Biochemist: Which surface of this bacterial anti-sigma factor antagonist does the 80-residue minibinder cover?

The target sequence is: MEIISSQFKHCDVVKVVGRLDSSTAPALIDQLNKITDENRYKIVMDFSELTFISSAGLRVLISTLKNCKRYNRGELVLASLAPNILSVFDLAGFTVIFKIYPDVLTAVGAF

The starting binder is: SDREELIRELEGILEELEDGGNPLSAFYRLVEVILDDEEERKQARQALEAYDELDDEDFDKVFRPQARFIRRLIERYRRQ

In silico complex, binder last:
């Protein structure tokens, strides 16, 4: 797994390449905490190369979303989910919780 | 037929939800019934395992439309 973080004027983009599971979730926690510890709460997850996400990874996303939304400071949004993962998110009801965009540019533009 | 069996299973899940059953149990059953790709089922089970991270408000949002979704799915399968 690889994590690539880019800071833009209005948000941060965090790309995850490969599998996000219990062995790799701590690295994502560390990266997201670096962003929120600097009082930046507008985050786009670029999932264009995400192949799998475990419950450990989902817990990181849910927890960070709640942190970002506190006091109306921002939001964590998802972009570029593969169709097979998106359909599972829809079945599980996560499309109600997360704002999901077809691509990173659209997600960045929504901030 | 396999479709009739699928409809019967979905009707059972719907009845459980409408009788005040455990919505998480209903989601686990739904995953096994409607997903036929093992990789998708694995992904779905991971999503369901993460539900304990949801606060009460988000948990209600996730499950509120569940019965309506299952009803529409049953109607779709009946028309095929």
């Amino acid at each position: 797994m690889e994590i690539i973080s880019s800071q833009f004027k209005h948000c941060d983009v965090v790309k995850v390449v490969g599998r996000l599971d219990s062995s790799t979730a701590p690295a994502l926690i560390d990266q997201l905490n670096k962003i929120t510890d600097e009082n930046r709460y507008k985050i786009v997850m670029d999932f264009s190369e995400l192949t799998f996400i475990s419950s450990a990874g989902l817990r990181v996303l849910i927890s960070t979303l709640k942190n970002c939304k506190r006091y109306n400071r921002g939001e964590l949004v998802l972009a570029s989910l593969a169709p097979n993962i998106l359909s599972v998110f829809d079945l599980a009801g996560f499309t109600v919780i997360f704002k999901i965009y077809p691509d990173v540019l659209t997600a960045v533009g929504a901030f | 037929s396999d479709r009739e069996e699928l409809i019967r299973e979905l009707e059972g899940i719907l009845e459980e939800l409408e009788d005040g059953g455990n919505p998480l149990s209903a989601f686990y059953r739904l995953v096994e019934v409607i997903l036929d790709d093992e990789e998708e089922r694995k992904q779905a089970r991971q999503a369901l395992e993460a539900y304990d991270e949801l606060d009460d408000e988000d948990f209600d949002k996730v499950f509120r439309p569940q019965a309506r979704f299952i009803r529409r799915l049953i109607e779709r399968y009946r028309r095929q």

Structural biologist: It covers a largely hydrophobic patch, including target L58, I62, V88, L91, F94 and I97 on helices and F52 on a loop. Target R59 and K66 add positive charge. The binder meets it mainly with its third and fourth helices. All structures here are computed, so every effect on binding is a prediction, not a measurement.

Biochemist: What happens with the binder replacements L35M, E39H and E53K?

Structural biologist: L35 rests on target L91, and E39 has no regular partner. E53 lies against target R59 and I62, its backbone hydrogen-bonding to K66. The mutant ranks far worse than the start and cannot be placed reliably. A lysine near two positive target residues may be repelled, though its effect is not isolated.

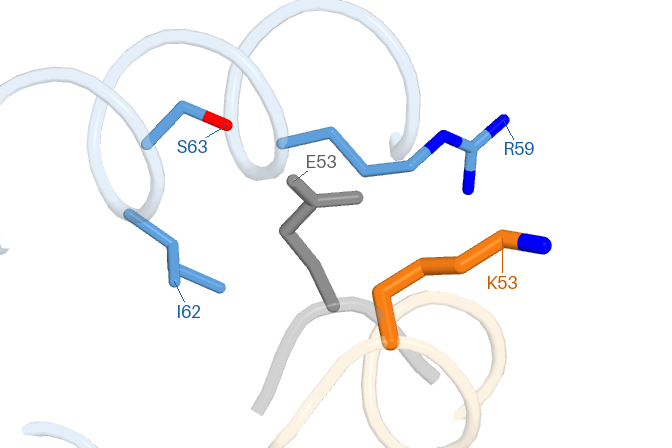
Binder E53K is shown with the old side chain gray, the new one orange, and target R59, I62 and S63 blue. Here and below, any dashes link polar atoms that lie close in one sampled model; the text goes by what most predictions agree on, which may be fewer bonds.

Biochemist: How about D55S and F69K?

Structural biologist: D55 grazes target K66, while F69 leans on target L91. The modelled interface improves, making this the working design. Binder S55 has no lasting contact, but K69 forms a salt bridge with target D90 and hydrogen-bonds to its backbone. That charge pairing plausibly explains the gain.

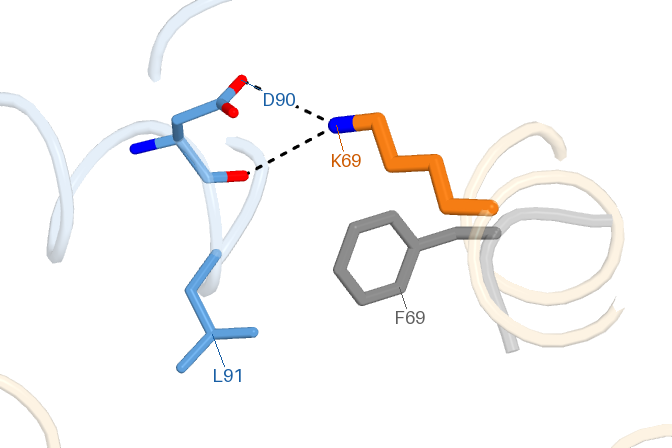
Binder F69K is shown with target D90 and L91.

Biochemist: And adding L35N, Q46D and A50R?

Structural biologist: L35 touches target L91. In helix 3, Q46 lies against target F52 and S54 and hydrogen-bonds to S55, while A50 sits against target S55 and L58. The calculation strongly disfavors this mutant, and no dependable binding arrangement emerges. Arginine may be too large for the alanine's space, but the three effects cannot be separated.

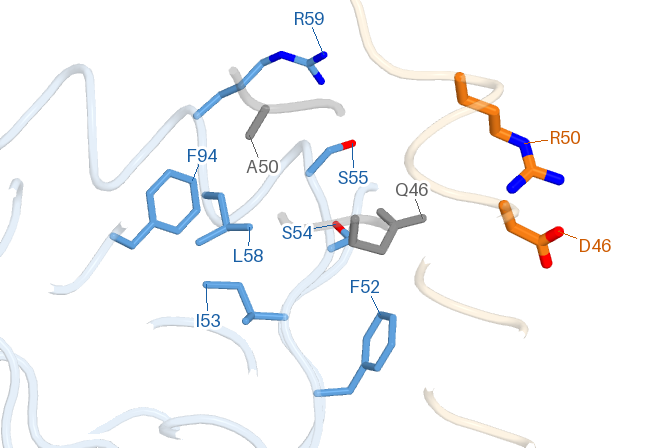
Binder Q46D and A50R are overlaid on the working design's pose, near target F52, S55, L58 and R59.

Biochemist: What do K42S, A44G and Q46M do?

Structural biologist: K42 brushes target F52, A44 meets target V88, and Q46 hydrogen-bonds to target S55. They are predicted to diminish binding sharply, leaving the binder's position uncertain. Methionine cannot reproduce glutamine's hydrogen bonds, and glycine may loosen helix 3.

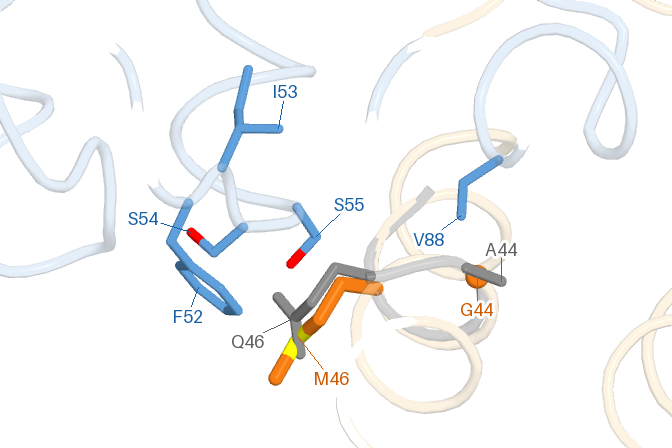
Binder Q46M and A44G appear with target F52, S55 and V88.

Biochemist: What about D52S, E53K, P65E and Q66E?

Structural biologist: D52 forms a salt bridge with target R59, which E53 also touches. P65 has no settled contact, and Q66 skims target L91, A92 and G93. This ranks far worse, with no trustworthy placement. Losing both acids beside target R59 is a likely cause, consistent with the earlier mutant containing E53K.

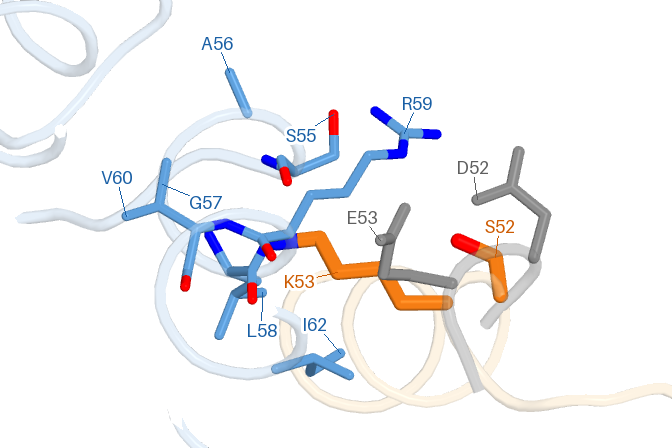
Binder E53K and D52S are superimposed on the working design's pose, near target S55, R59 and I62.

Biochemist: How do Y28K, Q46D and P65H fare?

Structural biologist: Of these, only Q46 steadily touches the target, at F52, S54 and S55. The modelled interface improves greatly, and this becomes the working design. D46 sits against target S55, hydrogen-bonding to its side chain and backbone. H65 reaches target V96, while K28 stays free. A short carboxylate may suit the serine, and histidine extends the covered surface, so either could contribute. Q46D was also in the disfavored A50R mutant, which shifts suspicion there toward A50R or L35N.

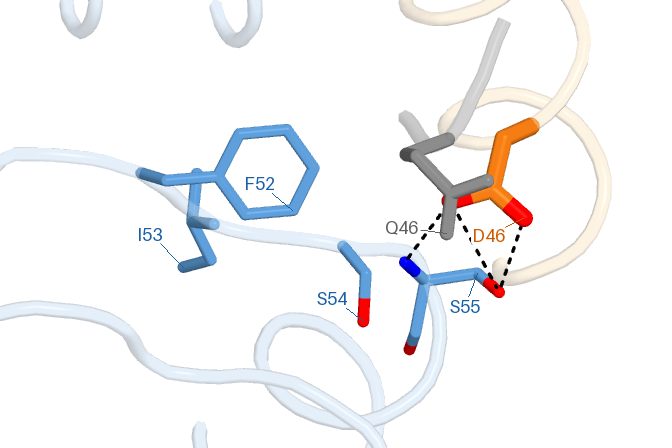
Binder Q46D is drawn with target F52, I53, S54 and S55.

Biochemist: What follows from Q43R, A47S and Y51R?

Structural biologist: Q43 contacts target F52 and V88, and A47 lightly touches the target's hydrophobic patch. Y51 lies on target A92 and F94 and hydrogen-bonds to the A92 backbone. The mutant is heavily disfavored by the calculation. R43 keeps the same partners and S47 remains marginal, but R51 loses the tyrosine's contacts. A charged chain is probably a poor substitute for a ring on this nonpolar surface.

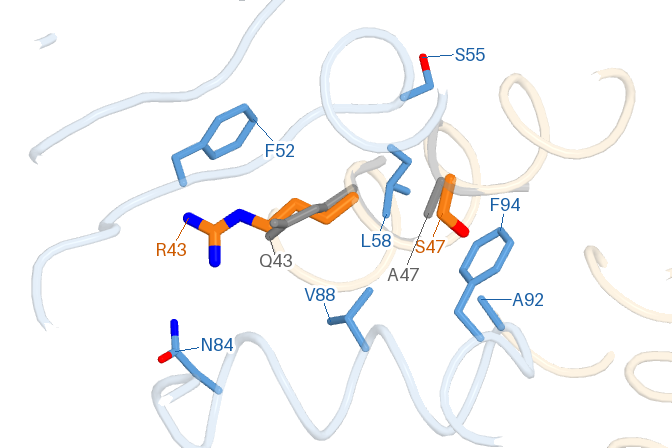
Binder Q43R and A47S are shown with target F52, L58, V88 and F94.

Biochemist: And F27Q, Q43H, A44M and A47V together?

Structural biologist: F27 has no consistent partner, Q43 meets target F52 and V88, A44 now touches target L91, and A47 only just reaches the patch. The set is predicted to boost binding and joins the working design. M44 covers target V88, L91 and A92, and V47 fits against target L58 and V88. Q27 and H43 hydrogen-bond to the target backbone at L91 and I53, respectively. Fuller hydrophobic packing and the added bonds may both help.

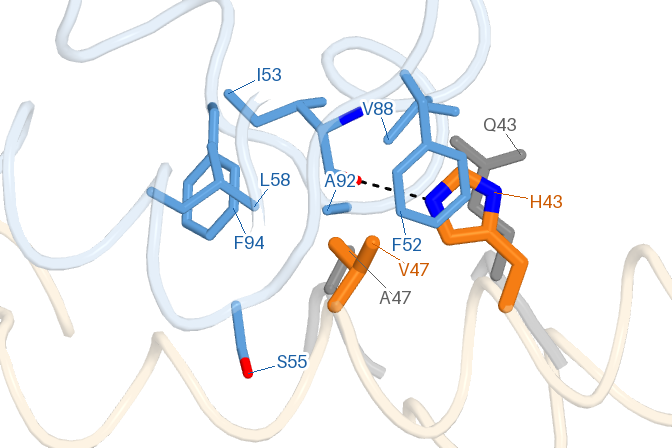
Binder A47V and Q43H appear with target F52, I53, L58 and V88.

Biochemist: What about D2S and R68K?

Structural biologist: Neither original residue engages the target. The ranking is about the same, so the working design stays. The new residues do not engage it either, which probably explains the result.

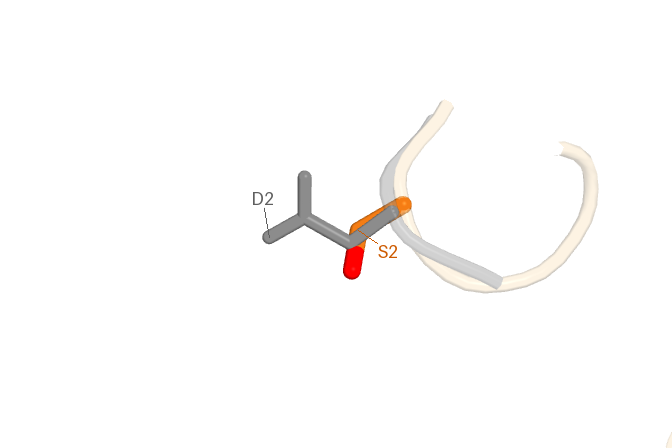
Binder D2S is shown with no target residue close enough to draw.

Biochemist: How do D37S, D56P and D58E compare?

Structural biologist: Only D58 has a regular partner, target I97. Predicted binding is essentially unchanged, and they are not kept. E58 reaches target K66 as well as I97, but binder E53 loses a salt bridge it had formed with that lysine. The two acids may simply trade a partner.

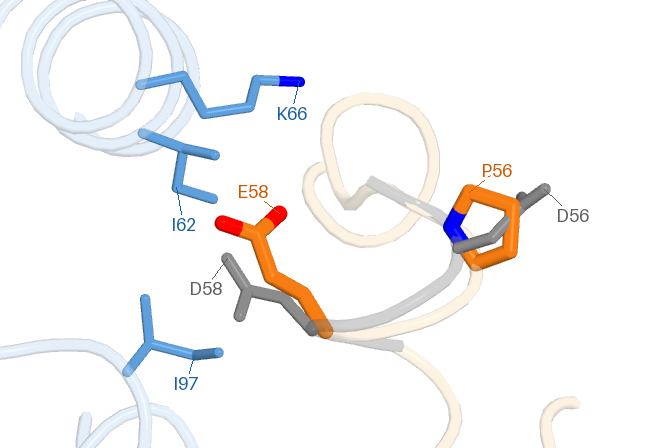
Binder D58E and D56P are drawn with target I62, K66 and I97.

Biochemist: What happens with M44F, L54V and H65E?

Structural biologist: M44 covers target V88, L91 and A92, loop residue L54 meets target I62 and F94, and H65 rests on target V96. The modelled interface deteriorates. F44 and E65 keep those partners, but V54 exchanges target F94 for I97, and binder Y51 no longer packs against target A92. A shorter loop side chain or a rigid ring at 44 might disturb the fit.

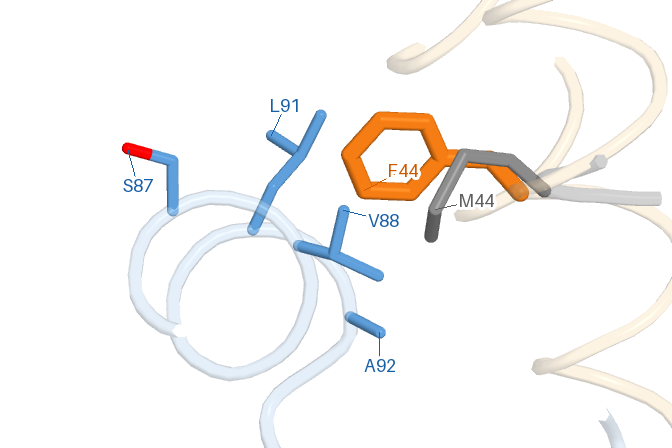
Binder M44F is shown with target S87, V88, L91 and A92.

Biochemist: And E49Q, D60A and R71K?

Structural biologist: E49 hydrogen-bonds through its backbone to target R59, and the others lack steady contacts. The calculation has no real preference, so the working design stands. Q49 retains the bond, as expected for one made by the main chain.

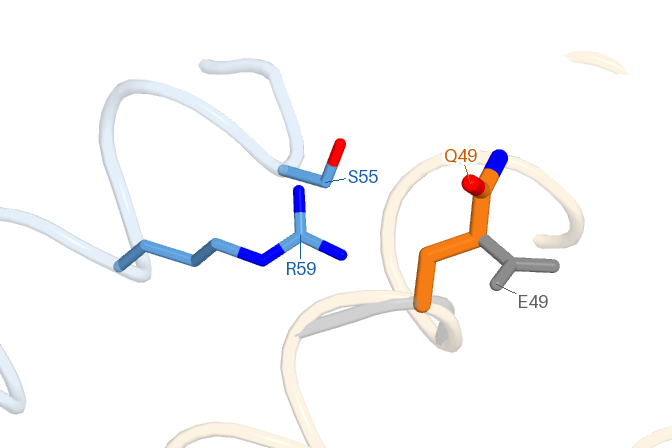
Binder E49Q appears beside target S55 and R59.

Biochemist: What do Q27I, D58L, H65V and Q66L do?

Structural biologist: Both glutamines now hydrogen-bond to the backbone of target L91, with Q66 also touching target G93. D58 and H65 meet target I97 and V96, respectively. This mutant ranks worse. L58, V65 and L66 of the binder still touch the target, but I27 does not, and both hydrogen bonds disappear. Extra nonpolar surface apparently does not make up for them.

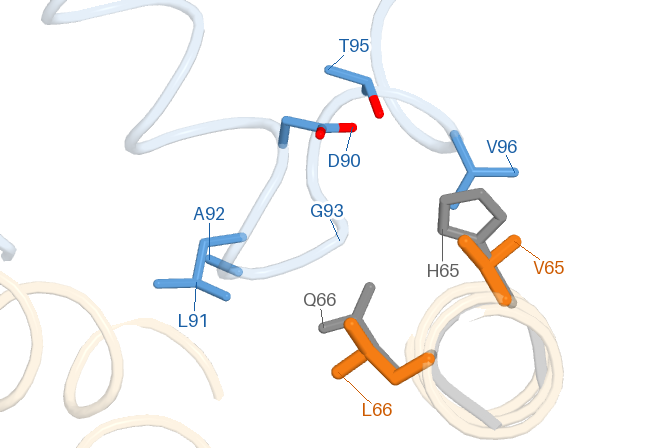
Binder Q66L and H65V are shown with target L91, A92, G93 and V96.

Biochemist: How about P23K with D37S?

Structural biologist: Neither P23 nor D37 has a lasting target contact. The mutant ranks about level with the working design and is set aside. No new contact appears, suggesting that these positions lie outside the interface.

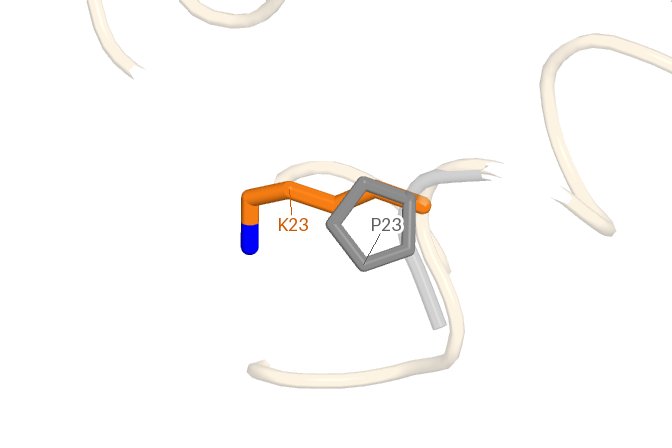
Binder P23K is pictured with no target residue near enough to include.

Biochemist: And A50D, D52K and L54R?

Structural biologist: A50 sits against target S55 and L58, D52 pairs with target R59, and L54 touches target I62 and F94. These replacements are predicted to diminish binding greatly, and the complex has no reliable geometry. They would put charges against hydrophobic residues and turn a salt bridge into repulsion, any of which could be responsible.

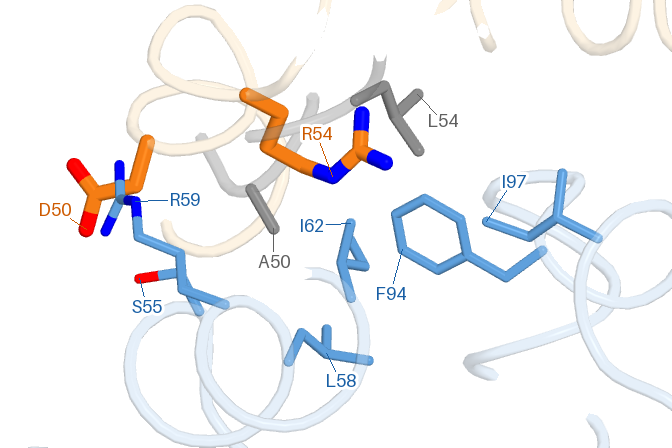
Binder A50D and L54R are overlaid on the working design's pose, near target L58, R59, I62 and F94.

Biochemist: What about D58E with Y77L?

Structural biologist: D58 rests on target I97, while Y77 has no regular partner. The ranking hardly moves, and neither is adopted. L77 stays free. Again E58 reaches target K66 while binder E53 loses its salt bridge there, supporting the idea of an even trade.

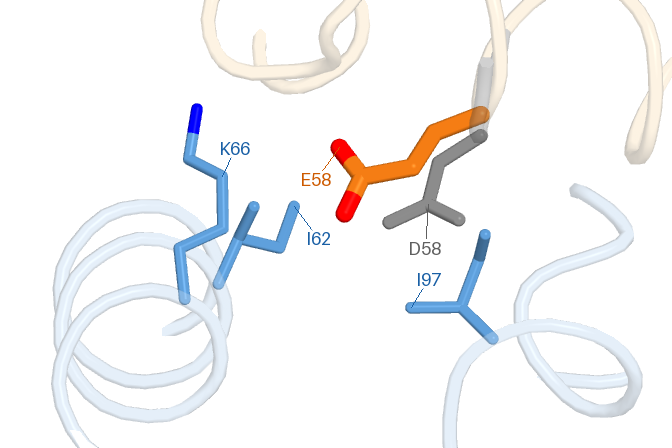
Binder D58E is drawn with target I62, K66 and I97.

Biochemist: How do Q27I, A50P and V62T fare?

Structural biologist: Q27 bonds to the backbone of target L91, A50 meets target S55 and L58, and V62 lies on target G93. The modelled interface deteriorates severely. I27 loses the bond, P50 contacts target S55 and R59, and T62 shifts to target I97. Binder E53 also loses its packing on target I62 and its salt bridge to K66. Proline may distort helix 3, compounding the lost hydrogen bond.

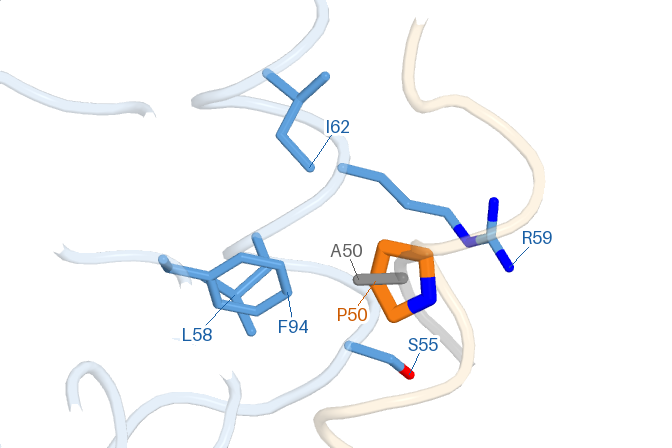
Binder A50P appears with target S55, L58, R59 and I62.

Biochemist: What comes of V31M, A50Y and Y51L?

Structural biologist: V31 grazes target L91, A50 adjoins target S55 and L58, and Y51 holds target A92 and F94. The mutant ranks far worse. M31 settles on target L91, and Y50 reaches target L58, I62 and F94 and bonds to the A92 backbone. However, L51 has no stable contact, and binder D52 loses its salt bridge. The bulky ring at 50 may gain its contacts at its neighbors' expense.

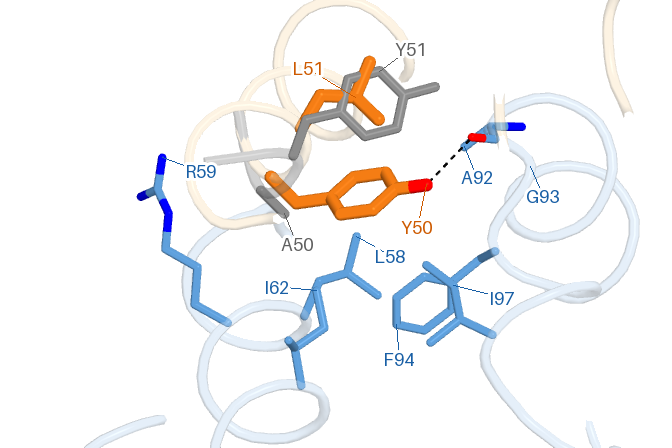
Binder A50Y and Y51L are shown with target L58, I62, A92 and F94.

Biochemist: Which design ranks best overall?

Structural biologist: The working design carrying F27Q, Y28K, Q43H, A44M, Q46D, A47V, D55S, P65H and F69K. It ranks far better than the start, and its interface is predicted with confidence.

Its sequence is: SDREELIRELEGILEELEDGGNPLSAQKRLVEVILDDEEERKHMRDVLEAYDELSDEDFDKVFRHQARKIRRLIERYRRQ

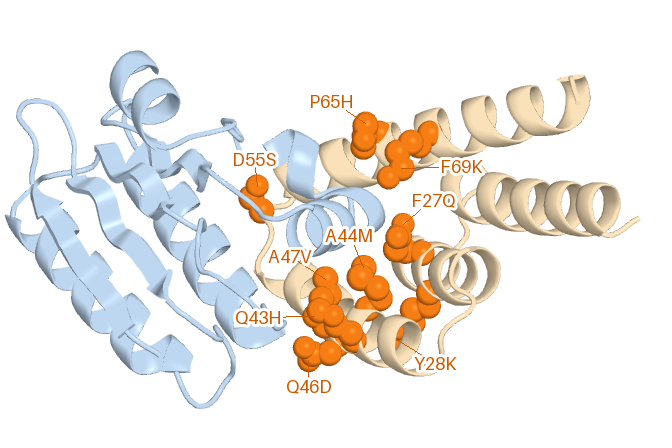
The final complex shows the target in pale blue and the binder in pale orange, with side chains that differ from the start as orange spheres.

Biochemist: So what does this target want from a binder?

Structural biologist: Since the replacements came in groups, individual preferences are inferences. The predictions favor a hydrophobic center on and just after helix 3: methionine at 44, valine at 47, a small alanine at 50, tyrosine at 51 and leucine at 54. Together these cover target L58, I62, V88, L91, A92 and F94, while binder H65 extends the contact to target V96.

Around that center they favor polar partners: binder Q27 and Q66 for the backbone of target L91, H43 for the backbone of target I53, and D46 for target S55. Charges are best matched, with acids at binder 52 and 53 facing target R59 and K66, and lysine at 69 facing target D90.

They disfavor mutants that put bulk, charge or proline at binder 50, remove the tyrosine at 51, place positive charge at 52 through 54, or exchange the glutamines at 27 and 66 for hydrophobic residues.